Q: The target is an RNA-binding protein from Candidatus Thermoplasmatota: MALKRRHPVRHKDIAPVIEQLQETLGCTIAHQHRAESAEWEGQEVILLNGRLDIVMLEDQAFLALSGINKHRPTRRQVTVDRGAVPHVLNGADVMAPGITDADPAIQEGDLVWVRNPEGTGIAVGRALLSGPEMVAGSKGKAVKSLHHLGDDLWNLAQELKS

The starting binder is a nanobody: QVQLQESGGGLVQAGGSLRLSCAKSGRIILLAAMGWFRQAPGKEREFVAAIRPSGGRTNYADSVKGRFTILRDKGMNTAYLQMNSLEPEDTAVYYCAATIDARFEESLVAFWGQGTQVTVSS

With each chain numbered sequentially, how does the nanobody sit?

A: These structures and binding effects are a model's predictions, not measurements. In the binder's CDR1, R27 forms a salt bridge with target E44, while I29 and L30 lie against a largely hydrophobic patch. In CDR2, R52 pairs with target D59. CDR3 runs along target residues 59 to 61, making backbone hydrogen bonds, and its R103 pairs with target D110.

Q: The first candidate swaps A102S in CDR3, where alanine makes a backbone hydrogen bond with target D59. What happens?

A: It is predicted to weaken binding. Serine keeps that bond and adds nothing, so its hydroxyl may lack a partner here.

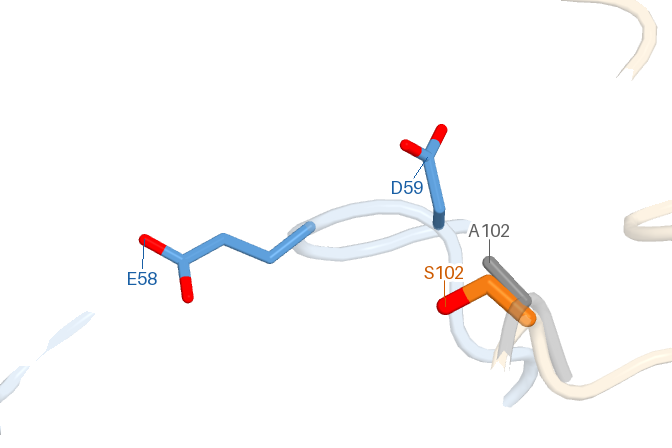
A102S beside target E58 and D59, with the old side chain gray, the new one orange and target residues blue. Here and below, any dashes link polar atoms that lie close in one sampled model; some don't hold up in repeat predictions, and the text doesn't count them.

Q: What about A102S with I100F and D101N? I100 contacts target V17, Q20 and A61, and D101 rests against target Q60.

A: The modelled interface improves, and this becomes the parent sequence. F100 also reaches target P16, N101 stays against Q60, and S102 adds a hydrogen bond to D59's backbone, although binder R52 loses its salt bridge. A broader side chain and less negative charge near an acidic loop could both help, but neither is tested alone.

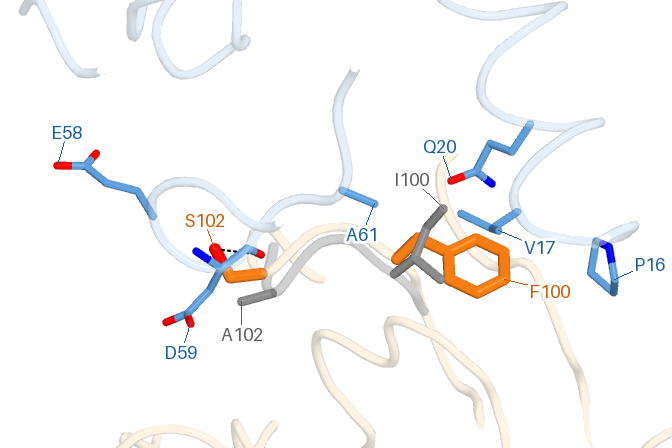
I100F and A102S near target P16, V17, Q20 and D59.

Q: Next come I29L and F100I. I29 touches target V9, D13, I14 and I46, while F100 covers P16, V17 and Q20.

A: This candidate ranks far lower. L29 loses target I46, I100 loses P16 and its backbone bond to A61, and S102 no longer bonds to D59. Poorer packing may dislodge CDR3.

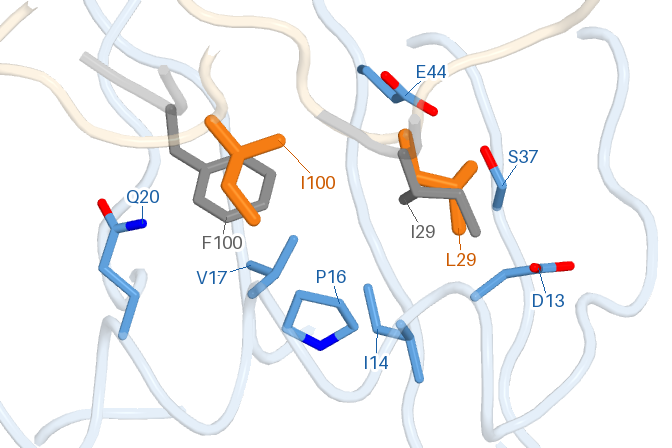
I29L and F100I near target D13, I14, P16 and V17.

Q: And L30H, A32Y and S102K? L30 sits among target V17, I46, I54 and M56, A32 grazes M56 and D59, and S102 bonds to D59.

A: They are predicted to impair binding severely, and no reliable pose emerges. A polar histidine in a hydrophobic pocket, or crowding from the larger side chains, could be responsible.

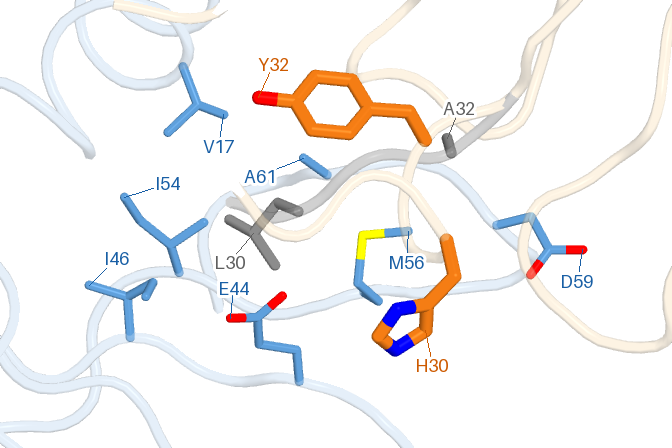
L30H and A32Y overlaid on the parent's pose, near target I46, M56 and D59.

Q: Suppose L30F, in that same pocket, accompanies I29L and F100I?

A: The modelled interface deteriorates sharply. F30 additionally reaches target V45 and V55, but L29 loses V9 and I46, and CDR3 loses its backbone bonds to D59 and A61. Extra pocket contact apparently cannot offset those losses.

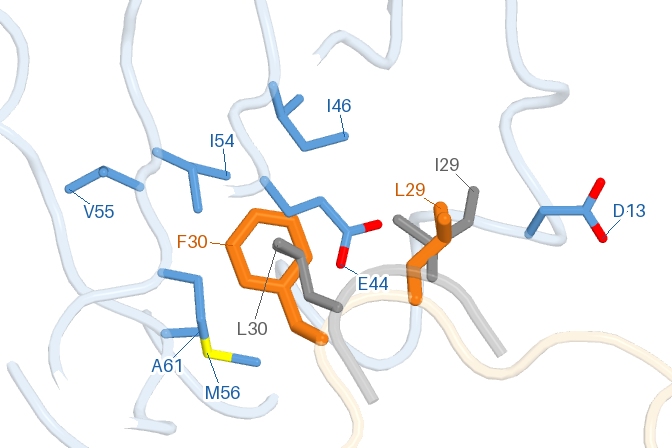
L30F and I29L near target D13, I46, V55 and M56.

Q: How about L30M with G55D? L30 occupies the pocket, and G55 in CDR2 has no stable target contact.

A: The pair is predicted to boost binding and becomes the parent sequence. M30 keeps leucine's contacts and adds target V55, while binder R52 regains its salt bridge with D59. Flexible methionine plausibly fits the pocket better. Binder D55 makes no lasting contact, but an indirect contribution remains possible.

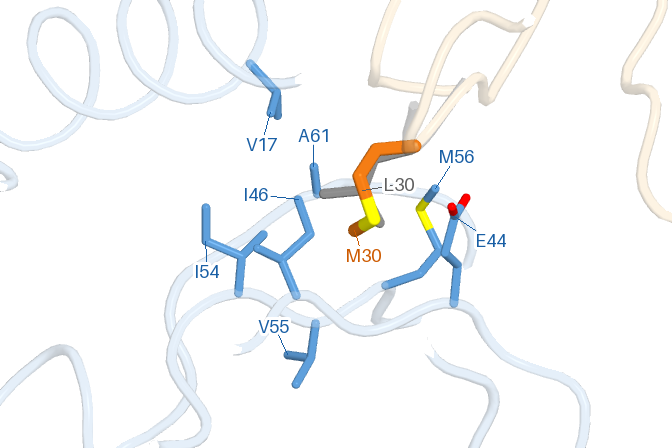
L30M among target V17, I46, I54, V55 and M56.

Q: What does I29L do alone, given isoleucine's contacts with target V9, D13, I14 and I46?

A: Predicted binding is essentially unchanged, so the parent stays. Leucine retains only V9 and D13, suggesting some tolerance here. That casts suspicion on F100I in the earlier candidates containing both swaps.

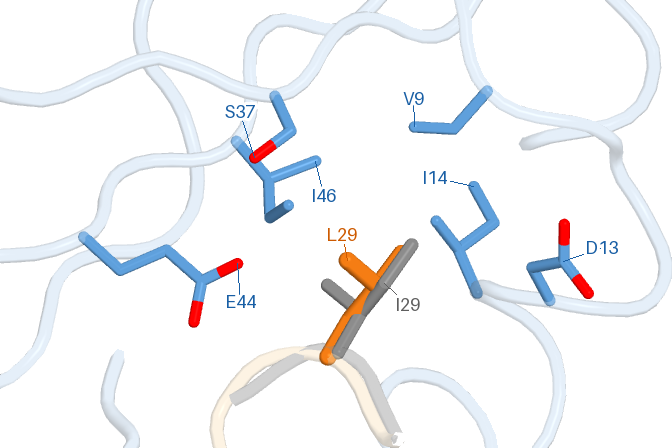
I29L near target V9, D13, I14 and I46.

Q: Now take A32S, N101D and S102A. In the parent, A32 touches target M56, N101 hydrogen-bonds to Q60, and S102 bonds to D59.

A: These are predicted to diminish binding greatly. S32 bonds to the backbone of target D59, but A102 only brushes that loop, and M30 loses its backbone bond to target E44. Binder D101 lies near target D110, and binder D55 near target D59, so repulsion may contribute.

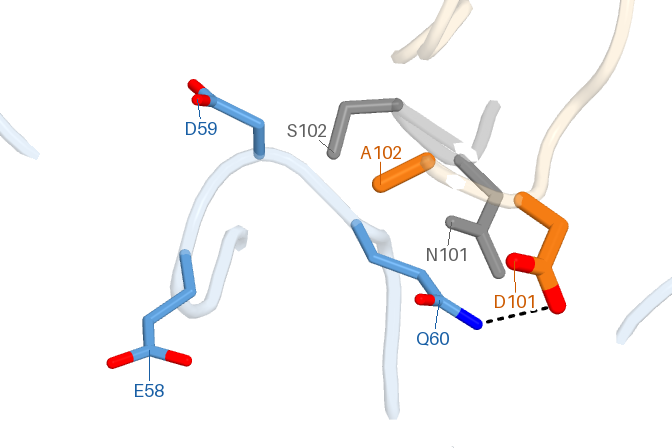
N101D and S102A beside target E58, D59 and Q60.

Q: And F100I, S102A and E105T? F100 lies on the target helix at P16, S102 holds D59, and E105 has no consistent contact.

A: The candidate ranks lower. I100 loses target P16, A102 keeps the backbone pairing with D59 but drops the additional hydrogen bond, and T105 makes no steady contact. Either loss could matter.

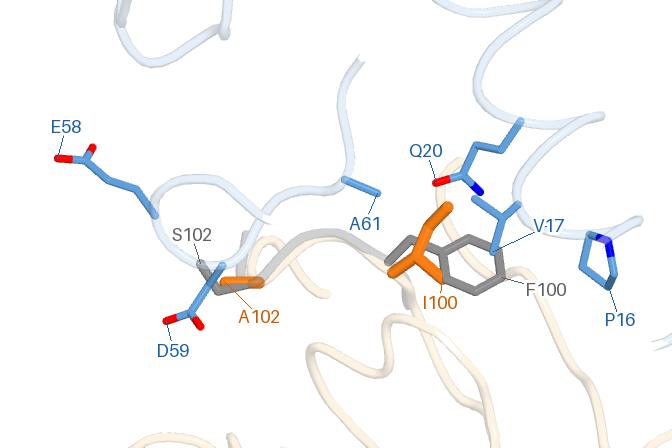
F100I and S102A near target P16, V17, Q20 and D59.

Q: What about P53A in CDR2, where proline has no regular contact with the target?

A: It is predicted to strengthen binding and is carried forward as the parent sequence. Alanine makes no stable contact either, so contacts do not explain this. Removing proline's constraint may let the loop settle more comfortably.

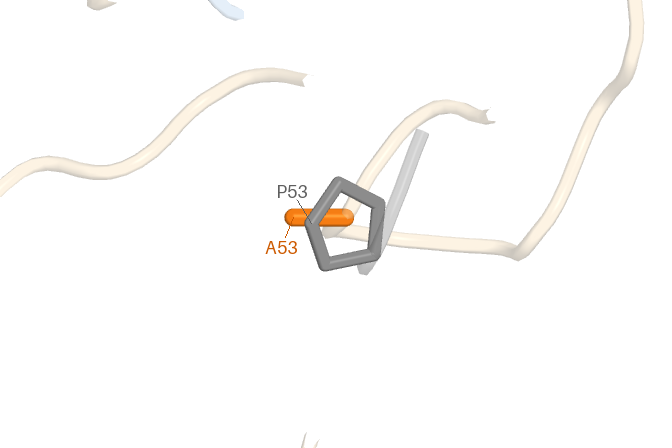
P53A, with no target residue close enough to draw.

Q: R52Y and S102D both replace residues holding target D59, by a salt bridge and by hydrogen bonds respectively. How do they fare?

A: They rank far lower, without a dependable pose. Removing a positive charge and adding a negative one probably suits this acidic loop poorly.

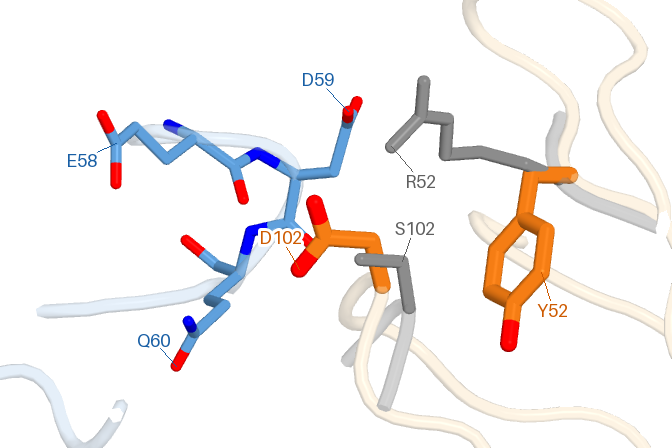
R52Y and S102D overlaid on the parent's pose, beside target E58, D59 and Q60.

Q: Consider R27T with F111V. R27 bonds to target H7, S37 and E44, and F111 in CDR3 rests on target P16.

A: A large drop in binding is predicted. T27 touches target D13 instead of its former partners, and V111 scarcely reaches P16. Both replacements seem too short, and threonine cannot form the salt bridge.

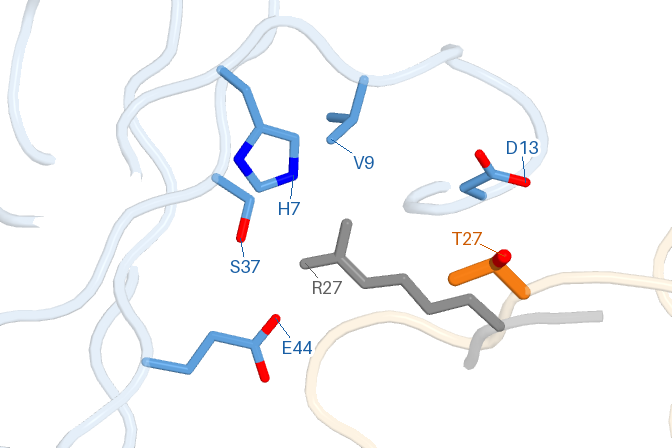
R27T near target H7, D13, S37 and E44.

Q: How does I29L fare in the current parent, where I29 still touches target V9, D13, I14 and I46?

A: It ranks about level and is not kept. Leucine loses only I46, a contact that again appears dispensable.

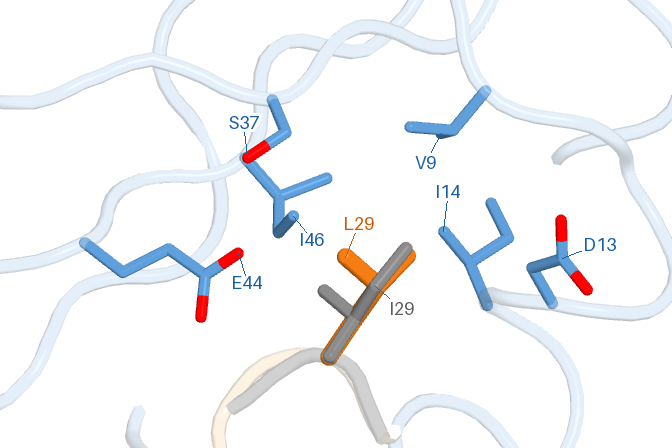
I29L beside target V9, D13, I14 and I46.

Q: And A32D, S54I and N101T? A32 lies just within reach of target M56 and D59, binder S54 hydrogen-bonds to D59, and N101 to Q60.

A: Predicted binding is much weaker, and the pose is too uncertain to read. Aspartate could repel target D59, and isoleucine has no hydroxyl to offer it, but the individual effects are unresolved.

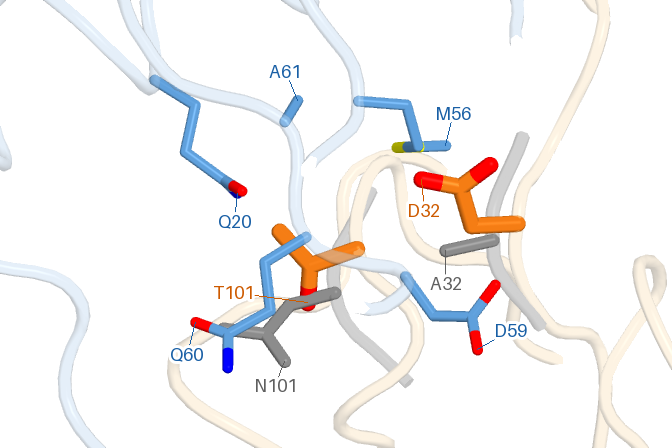
A32D and N101T overlaid on the parent's pose, near target M56, D59 and Q60.

Q: What of R52K and F100T, replacing the arginine paired with target D59 and the ring against P16, V17 and Q20?

A: The modelled interface deteriorates badly. K52 hardly meets D59, and T100 loses P16, though it hydrogen-bonds to Q20. Positive charge alone may not replace arginine's reach, and threonine offers little hydrophobic surface.

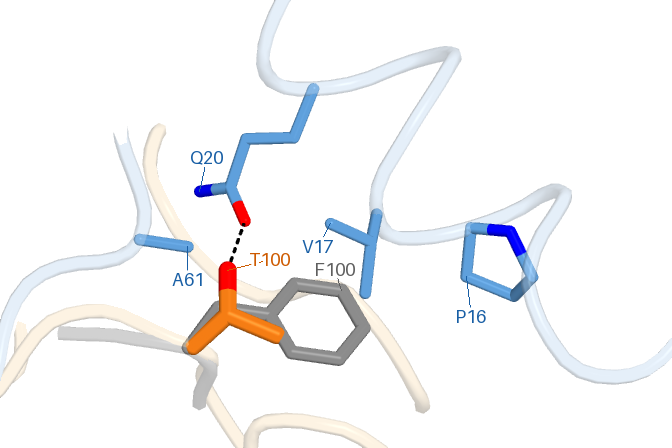
F100T near target P16, V17, Q20 and A61.

Q: And L31F with L108R? L31 in CDR1 skims target E44 and M56, while L108 in CDR3 bonds through its backbone to target Q20.

A: They are predicted to impair binding heavily, with no convincing pose. The old contacts explain little, though these leucines might support the loops' shapes.

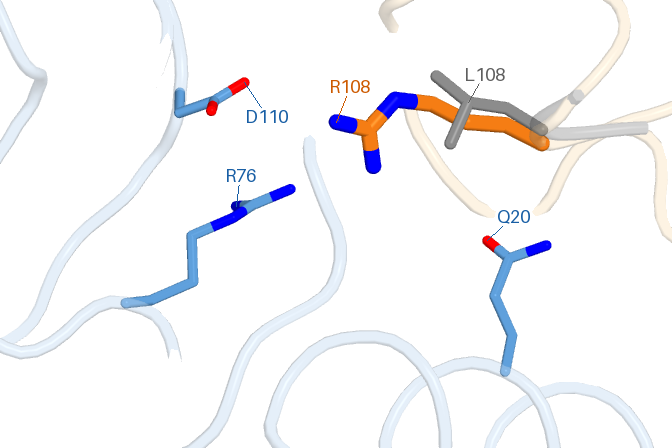
L108R overlaid on the parent's pose, near target Q20, R76 and D110.

Q: What does R103T do, where arginine lies against target G109 and pairs with D110?

A: It is predicted to diminish binding. Threonine keeps no stable contact, and since this swap stands alone, losing arginine's interactions is the likely cause.

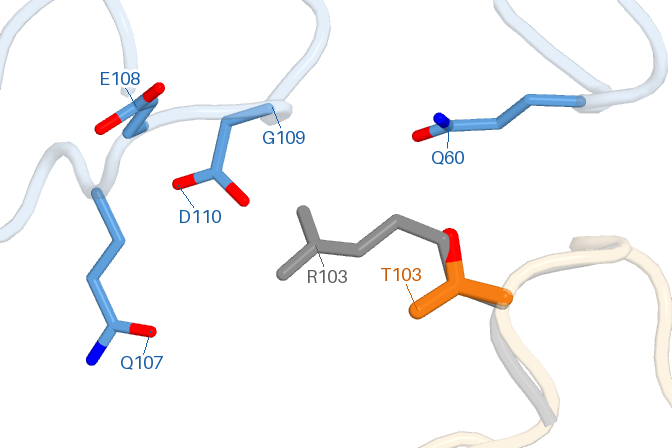
R103T near target E108, G109 and D110.

Q: Which design ranks highest overall?

A: The one carrying L30M, P53A, G55D, I100F, D101N and A102S: QVQLQESGGGLVQAGGSLRLSCAKSGRIIMLAAMGWFRQAPGKEREFVAAIRASDGRTNYADSVKGRFTILRDKGMNTAYLQMNSLEPEDTAVYYCAATFNSRFEESLVAFWGQGTQVTVSS

It ranks far above the start, with a confidently predicted interface.

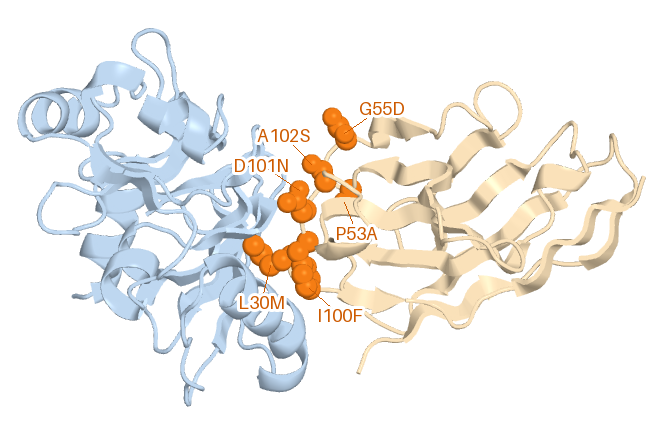
The final complex, with the target pale blue, the binder pale orange and the changed side chains as orange spheres.

Q: What does this target want from a binder?

A: The predictions favor hydrophobic side chains framed by polar contacts. Binder position 30 suits methionine in the pocket around target I46 and M56, position 100 suits phenylalanine against the helix, and position 29 accepts isoleucine or leucine. Arginines at 27, 52 and 103 pair with target E44, D59 and D110, though only 103 is tested alone.

They also favor keeping CDR3's backbone bonds to target D59 and A61, with neutral, polar N101 and S102 alongside, although serine appears useful only in that company. Alanine is preferred to proline at 53. The modelled risks, mostly inferred from combined swaps, are shrinking F100, shortening the arginines, adding negative charge beside the target's acidic loop, and replacing L31, A32, L108 or F111.